Researcher: The target is small nuclear ribonucleoprotein G: MVSAPELKKYMDKKLVIHLNGSRKVEGTLRGYDSFLNLTVEDSVEVHQDERTPLGTSVVRGNSILSIELI

The starting antibody Fv, numbered sequentially along each chain, is: VH: QVQLQQWGAGLLKPSETLSLTCAVYGGSISGYFWSWIRQPPGKGLEWIGEIDHRGITYYNPSLKSRVTMSVDTSKNQFSLKVSSVTAADTAVYFCARGDYETLAMDVWGKGTTVTVSS VL: QSVLTQPPSASGTPGQRVSISCSGSSSNIGASYVWWYQQLPGTAPKLLIFANNERPSGVPDRFSGSKSGTSASLAISGLRSEDEADYYCAAKDFIEQAVVFGTGTKVTVL

This is the structural model for those sequences.
Amino acid sequence: MVSAPELKKYMDKKLVIHLNGSRKVEGTLRGYDSFLNLTVEDSVEVHQDERTPLGTSVVRGNSILSIELI
Amino acid sequence: QVQLQQWGAGLLKPSETLSLTCAVYGGSISGYFWSWIRQPPGKGLEWIGEIDHRGITYYNPSLKSRVTMSVDTSKNQFSLKVSSVTAADTAVYFCARGDYETLAMDVWGKGTTVTVSS
Amino acid sequence: QSVLTQPPSASGTPGQRVSISCSGSSSNIGASYVWWYQQLPGTAPKLLIFANNERPSGVPDRFSGSKSGTSASLAISGLRSEDEADYYCAAKDFIEQAVVFGTGTKVTVL
């Protein structure tokens, strides 16, 4: 579970966001809301080694398993 | 210290629209989220919804079709409307500040009693 | 899953420990922090516990919280007459994207 204090520290940092279904989103954290939905700039989805640029995307809080700084 | 002051019409007839305003003193609307919660007489708390400074809202699904919240950053205020009221909307209505670090409603208004006549 | 279940009442004598359960689901308590609010008679609710077990400044350490699975608990040790109030748990429900409150527990000090 990702906490709000961690997200505050990660604002404007490049992250890897691990999602359910063995998916990842990489990008820069630009915002979050009270339900932990994330706004990620310059985002790239990574699945089975395929990289798909998404631009600015919203990552649903309920899909997030973990976050790590790059 | 942040304080919330709330006001609005306290007595309504069925089918009217409830309208309440909450003003924020000693702090800014930006950087927090803002909530409305109600409590019918002798009953528990019910979350109505929340809004941020950009006007992004989340609403209780059971009320969503009748609820509108708004924010006016220039007046440092946020507001609630509930349309088509019935006796079931009789309650004390609270506004509250939400803090992004705790994700809690950490400052509450004193409440406004709203009665919908039969 | 739009409400968390609490016992309607709990009671104790001064100095005793009282516990209040709060039961939810995987989409709310199972995925969310749990908050507790105290409501003294005739007043607005006040934040008592956040992040499952953290106390805001000014809340005595005899109030403690815990969470396991889809359930949470508030404990009041060293019960005092001023603890007579209604207590509500709350969580975020991430499927409904809503805050859900518990049904409330009236604590009576005998």
């Amino acid at each position: 579970m990702v906490s709000a204090p961690e997200l505050k520290k990660y604002m404007d940092k490049k992250l890897v966001i691990h999602l359910n279904g063995s998916r990842k989103v990489e990008g820069t954290l630009r915002g979050y809301d009270s339900f932990l939905n994330l706004t990620v700039e310059d985002s790239v989805e990574v699945h089975q080694d395929e990289r798909t640029p998404l631009g600015t995307s919203v990552v649903r809080g309920n899909s997030i398993l973990s976050i790590e700084l790059i | 210290q942040v304080q919330l002051q709330q006001w609005g019409a306290g007595l309504l007839k069925p089918s009217e629209t409830l309208s309440l305003t909450c003003a924020v003193y000693g702090g800014s609307i930006s950087g927090y989220f803002w909530s409305w919660i109600r409590q019918p007489p002798g009953k528990g708390l019910e979350w109505i919804g929340e809004i941020d400074h950009r006007g992004i809202t989340y609403y209780n699904p059971s009320l969503k079709s009748r609820v509108t919240m708004s924010v006016d950053t220039s007046k440092n205020q946020f507001s609630l409307k509930v349309s088509s009221v019935t006796a079931a909307d009789t309650a004390v209505y609270f506004c509250a500040r939400g803090d992004y670090e705790t994700l809690a409603m950490d400052v509450w208004g004193k409440g406004t009693t709203v009665t919908v006549s039969s | 899953q739009s409400v968390l279940t609490q016992p309607p009442s709990a009671s104790g004598t001064p100095g005793q420990r009282v516990s209040i359960s709060c039961s939810g689901s995987s989409s709310n308590i199972g995925a969310s922090y749990v908050w507790w609010y105290q409501q003294l008679p005739g007043t607005a609710p006040k934040l008592l516990i956040f992040a499952n077990n953290e106390r805001p400044s000014g809340v005595p350490d005899r109030f403690s919280g815990s969470k396991s699975g889809t359930s949470a608990s508030l404990a009041i040790s060293g019960l005092r007459s001023e603890d007579e109030a209604d207590y509500y748990c709350a969580a975020k429900d991430f499927i409904e994207q809503a805050v859900v409150f518990g049904t409330g527990t009236k604590v009576t000090v005998l």

Where do they meet?

Modeller: The site centres on the target's Ser34 and Phe35, in a loop flanked by strand residues Tyr32, Asp33, Leu36 and Asn37. It extends to the N-terminal region, including helical Ala4 and Lys8. Every structure and effect on binding here is a computational prediction, not a measurement.

Researcher: What does heavy-chain E50Q + light-chain K92Q do?

Modeller: The predicted effect is negative. In the parent, heavy-chain Glu50 hydrogen-bonds to target Ser34, while light-chain Lys92 bonds to that serine's backbone and rests against Phe35. Both charges disappear, but the mutant cannot be placed reliably, and neither substitution can be singled out.

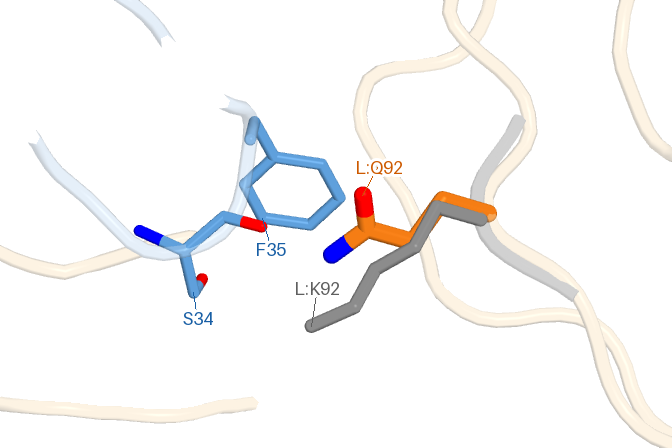
Light-chain K92Q is laid onto the parent's pose, with the old side chain gray, the new one orange, and target Ser34 and Phe35 blue. Here and below, any dashes link polar atoms that lie close in one sampled model; a bond that most other predictions lack is treated as absent in the text.

Researcher: And heavy-chain E50V + light-chain Q97K?

Modeller: This mutant is expected to be a weaker binder. Valine cannot make the glutamate's hydrogen bond, and lysine puts a positive charge where light-chain Gln97 grazes target Phe35, Asn37 and Arg60. Either could matter, but the pose is uncertain.

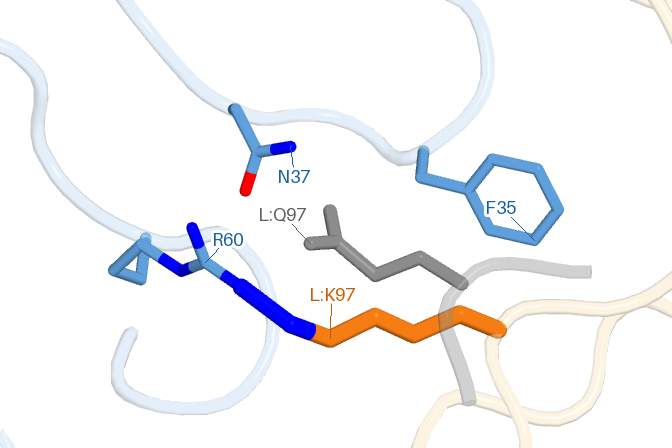
Light-chain Q97K is shown with target Phe35, Asn37 and Arg60.

Researcher: What about light-chain K92M?

Modeller: It is expected to reduce affinity sharply. No dependable pose emerges, but methionine keeps a long chain while dropping the charged amine, suggesting that this CDR-L3 position needs more than packing.

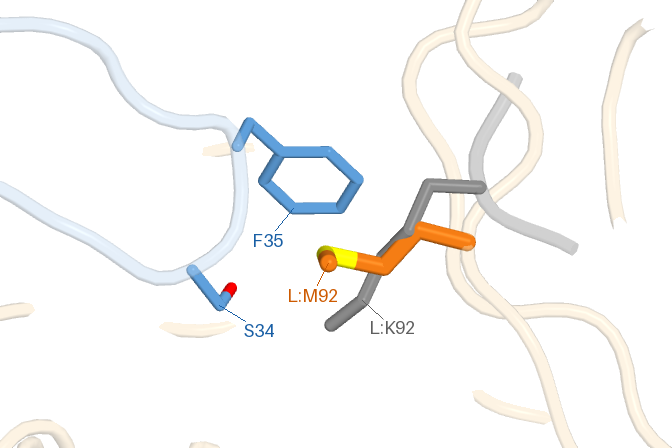
Light-chain K92M appears beside target Ser34 and Phe35.

Researcher: Heavy-chain E50N?

Modeller: The predicted effect is strongly negative. Shorter and neutral, asparagine may fail to hold target Ser34 from CDR-H2, though its placement is unresolved.

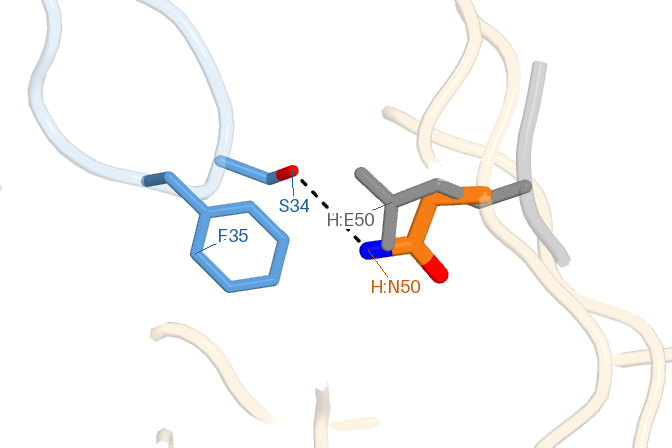
Heavy-chain E50N is drawn with target Ser34 and Phe35.

Researcher: How does heavy-chain Y58K + light-chain K92Y fare?

Modeller: A much weaker binder is expected. Heavy-chain Tyr58, in CDR-H2, hydrogen-bonds to target Asp33 and Asn37 and lies against Asp33 and Phe35. Lysine lacks its ring, but two substitutions and an uncertain pose leave the cause open.

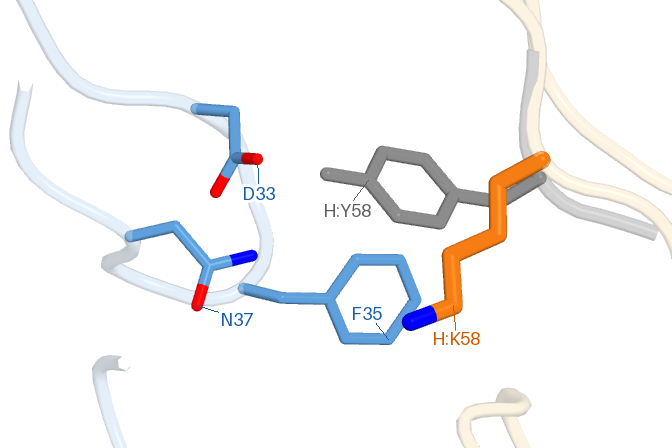
Heavy-chain Y58K is overlaid on the parent's pose near target Asp33, Phe35 and Asn37.

Researcher: And light-chain K92Y alone?

Modeller: That suffices for a large predicted loss of affinity. The new contacts are unknown, but a rigid ring may be unable to reach the target's Ser34 backbone as lysine does.

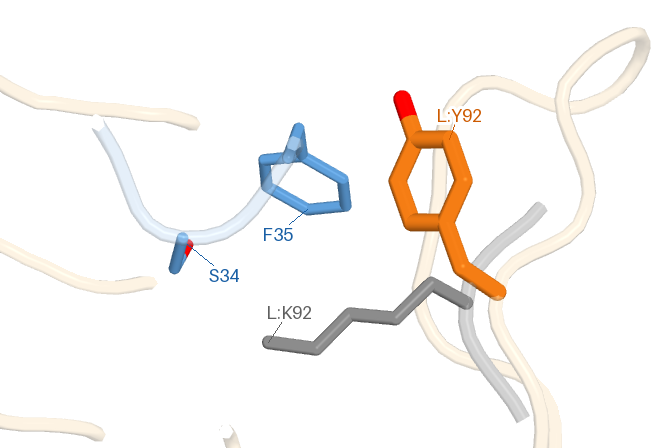
Light-chain K92Y is set on the parent's pose beside target Ser34 and Phe35.

Researcher: Light-chain V99Y?

Modeller: It is expected to reduce affinity. This CDR-L3 valine only brushes target Phe35. Tyrosine might crowd the loop, but there is no trustworthy pose to show it.

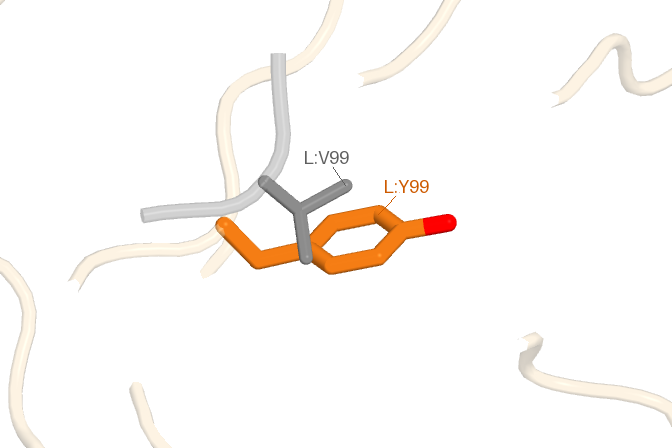
Light-chain V99Y is shown in close-up.

Researcher: What of heavy-chain F33R + light-chain D93P?

Modeller: The predicted effect is heavily negative. Heavy-chain Phe33, in CDR-H1, sits against target Ser34, while light-chain Asp93 skims Phe35. Arginine replaces a ring with a charge and proline restricts the backbone, but the resulting arrangement is unclear.

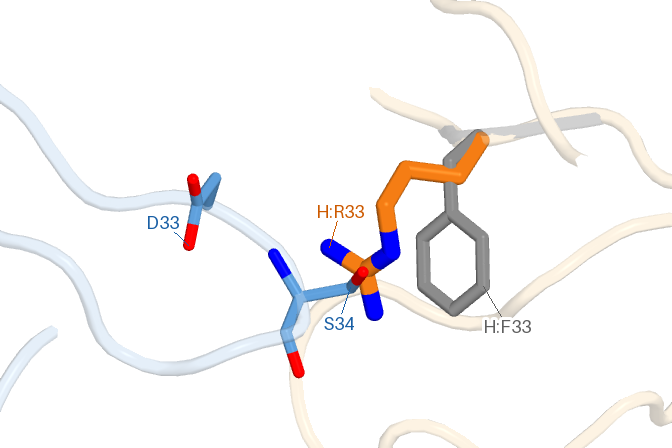
Heavy-chain F33R is laid onto the parent's pose by target Asp33 and Ser34.

Researcher: Light-chain A98Y?

Modeller: It is expected to enhance affinity greatly, and this mutant becomes the parent. Like alanine, the tyrosine hardly contacts target Phe35. The gains lie elsewhere: the heavy-chain Tyr100 backbone hydrogen-bonds to target Tyr32, light-chain Tyr33 bonds to the target's Val2 backbone, and light-chain Phe94 meets target Leu36. The ring may act indirectly, settling CDR-L3 and its neighbours.

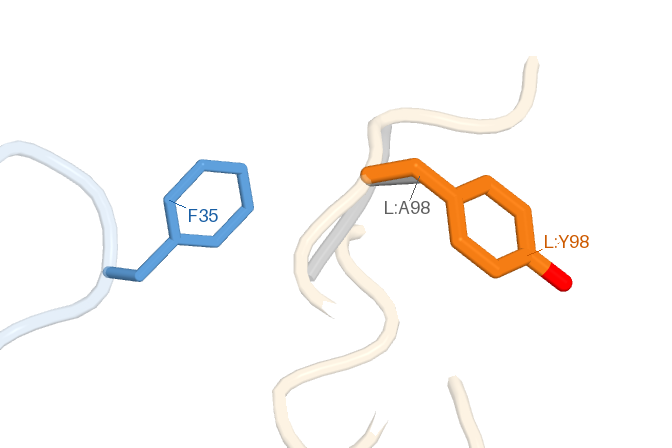
Light-chain A98Y appears with target Phe35.

Researcher: How about light-chain F94M + I95Q?

Modeller: This is expected to be a stronger binder, and both substitutions join the parent. Phe94 touches target Met1, Phe35 and Leu36. Met94 keeps Phe35, reaches Asn62 and adds a hydrogen bond from its backbone to target Arg60. Gln95 retains isoleucine's backbone bond to Arg60. Heavy-chain Trp47 and Leu103 lose their packing against target Phe35 and Ser34, respectively. Flexible methionine may fit better, but neither substitution is tested alone.

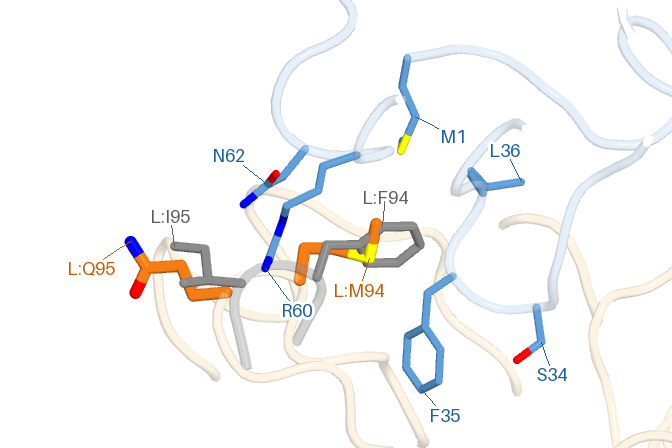
Light-chain F94M + I95Q is shown with target Met1, Phe35, Leu36, Arg60 and Asn62.

Researcher: Heavy-chain E50Y?

Modeller: Predicted affinity falls steeply. The pose is undetermined, but as with asparagine, a neutral hydrogen-bonding group seems a poor replacement for the carboxylate facing target Ser34.

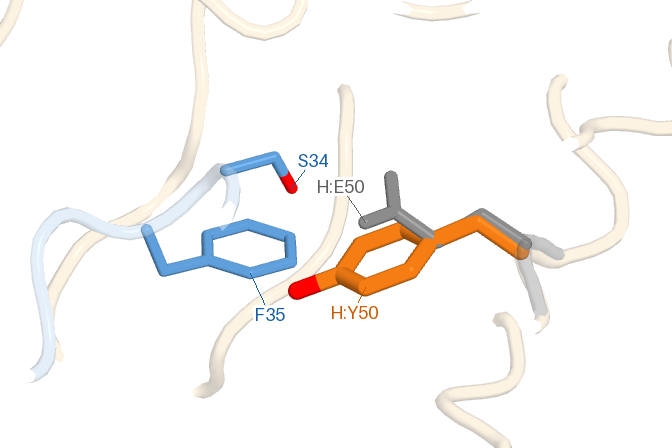
Heavy-chain E50Y is overlaid on the parent's pose near target Ser34 and Phe35.

Researcher: And light-chain S32R + Y98R?

Modeller: The mutant is expected to be a far weaker binder. In CDR-L1, Ser32 scarcely reaches target Met1, whereas Arg32 hydrogen-bonds to the backbones of target Gly61 and Ile64. Arg98 only grazes Phe35, as tyrosine does. Heavy-chain Trp47 regains target Phe35, and light-chain Lys92 adds contacts with Ser34. These gains do not explain the result.

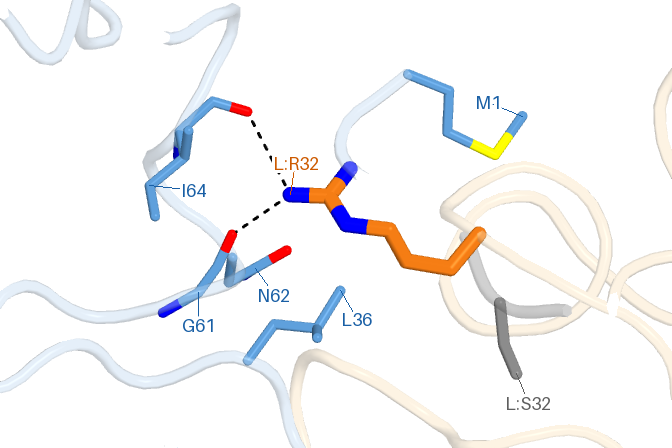
Light-chain S32R is drawn with target Met1, Gly61 and Ile64.

Researcher: Heavy-chain F33I + light-chain D93Q?

Modeller: The predicted effect is strongly negative. The ring against target Ser34 and the CDR-L3 aspartate go together again, and no reliable pose shows which matters.

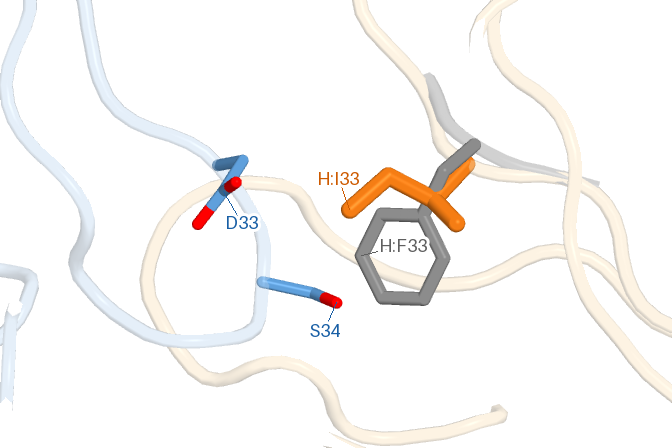
Heavy-chain F33I is set on the parent's pose beside target Asp33 and Ser34.

Researcher: What does light-chain Y98R do by itself?

Modeller: It is expected to reduce affinity greatly. Its contact with target Phe35 stays marginal. Heavy-chain Trp47 and light-chain Lys92 gain packing, but heavy-chain Tyr100 loses its backbone bond to target Tyr32. That fits an indirect role for Tyr98 that neither alanine nor arginine fills.

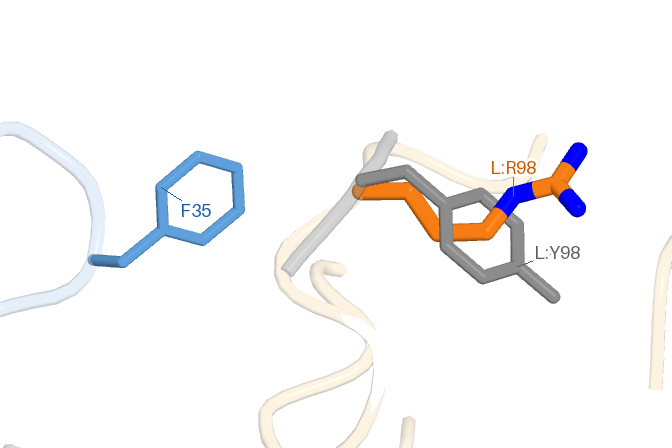
Light-chain Y98R appears beside target Phe35.

Researcher: Heavy-chain F33G + light-chain S32Y?

Modeller: A much weaker binder is predicted. Glycine gives up the contact with target Ser34. The new tyrosine lies against target Met1 and Leu36 and bonds to the Val2 backbone, but neighbouring light-chain Tyr33 loses its own hold on Met1 and Val2. Heavy-chain Tyr58 also loses packing against target Asp33. Packing gained elsewhere apparently cannot compensate.

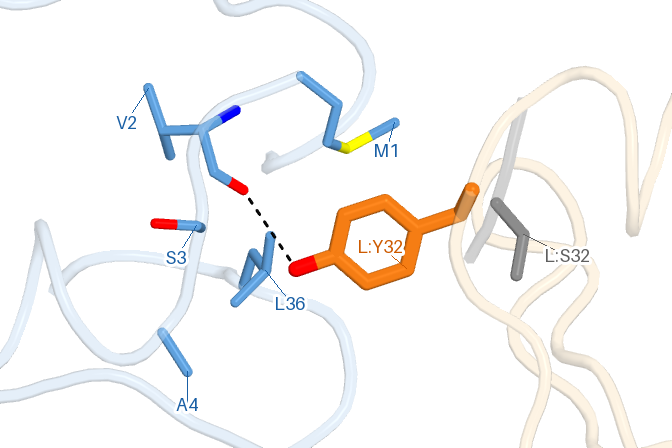
Light-chain S32Y is shown with target Met1, Val2 and Leu36.

Researcher: What about light-chain Y33L + M94H?

Modeller: The predicted effect is negative. Leucine loses tyrosine's contacts with target Met1, Val2 and Ser3. Histidine keeps target Phe35 and Arg60 and adds a bond to the Phe35 backbone, but drops Asn62. Releasing the target's N-terminus is a plausible cause, though not an isolated one.

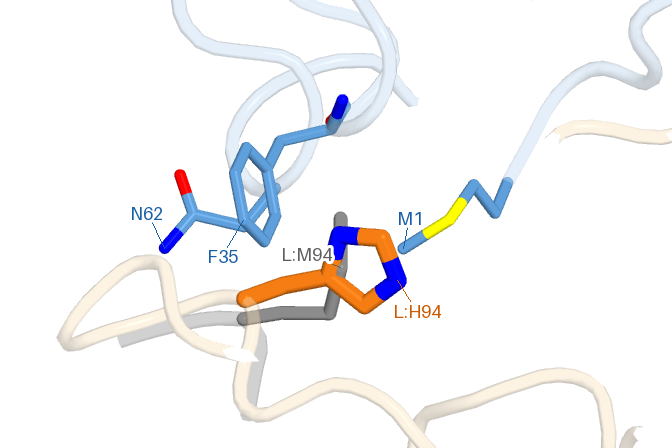
Light-chain M94H is drawn with target Met1, Phe35 and Asn62.

Researcher: Light-chain D93S + Q97Y?

Modeller: The pair is expected to reduce affinity sharply. In this parent, Gln97 nestles against target Phe35 and Arg60 and hydrogen-bonds to Asn37. Tyrosine may be too bulky there, or Asp93 may support the loop despite little target contact. The pose is too uncertain to say.

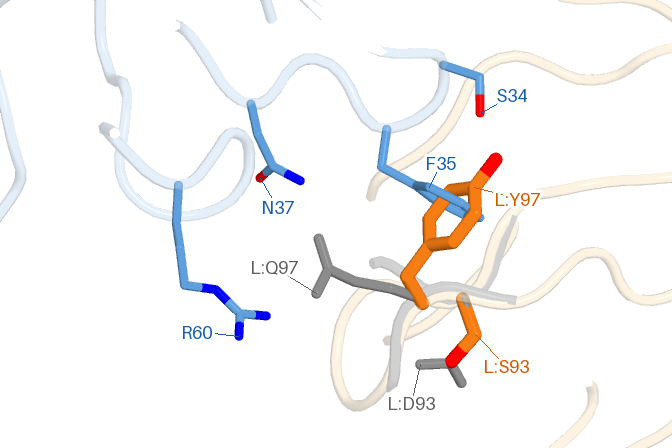
Light-chain D93S + Q97Y is laid onto the parent's pose near target Phe35, Asn37 and Arg60.

Researcher: And heavy-chain Y58I?

Modeller: It is expected to be a far weaker binder. Its placement is unresolved, but isoleucine lacks the ring and hydroxyl that engage target Asp33, Phe35 and Asn37, which probably explains the loss.

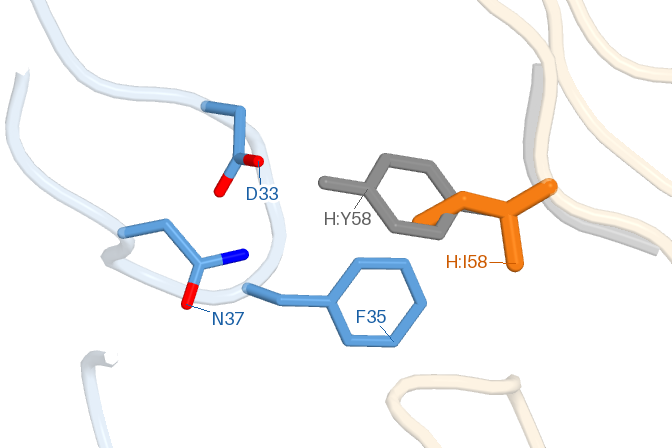
Heavy-chain Y58I is overlaid on the parent's pose by target Asp33, Phe35 and Asn37.

Researcher: Which design ranks highest overall?

Modeller: The one with light-chain F94M + I95Q + A98Y, predicted to bind much more strongly than the start: VH: QVQLQQWGAGLLKPSETLSLTCAVYGGSISGYFWSWIRQPPGKGLEWIGEIDHRGITYYNPSLKSRVTMSVDTSKNQFSLKVSSVTAADTAVYFCARGDYETLAMDVWGKGTTVTVSS VL: QSVLTQPPSASGTPGQRVSISCSGSSSNIGASYVWWYQQLPGTAPKLLIFANNERPSGVPDRFSGSKSGTSASLAISGLRSEDEADYYCAAKDMQEQYVVFGTGTKVTVL

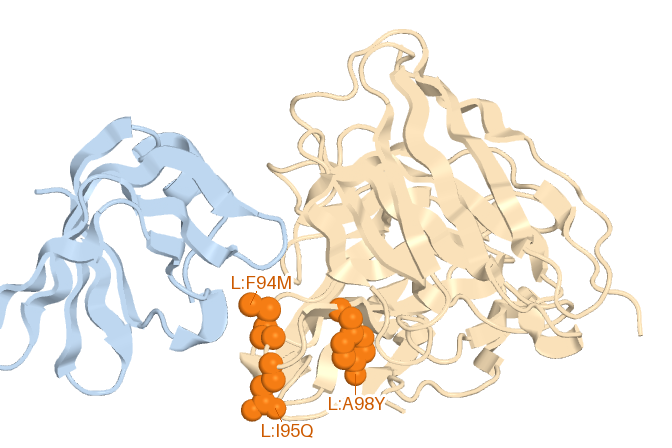
The whole complex shows the target in pale blue and the binder in pale orange, with light-chain F94M + I95Q + A98Y as orange spheres.

Researcher: What does this target want from a binder?

Modeller: The predictions favor surrounding its Ser34 and Phe35 loop with well-placed polar groups and packing: glutamate at heavy-chain 50, tyrosine at heavy-chain 58 and lysine at light-chain 92. They also favor tyrosine at light-chain 98, despite its slight contact, and light-chain Met94 with Gln95 near target Arg60.

Support for aromatic rings at position 33 of both chains, and for light-chain Asp93 and Gln97, comes only from paired substitutions. In CDR-H3, Tyr100 covers target Tyr32 and Asp33, Glu101 forms a salt bridge with Lys8, and Leu103 meets Ala4 and Leu36, although alternatives are untested.

The predictions argue against neutralizing the charged residues facing target Ser34, replacing heavy-chain Tyr58, or putting arginine at light-chain 98. Extra contacts alone do not ensure stronger predicted binding.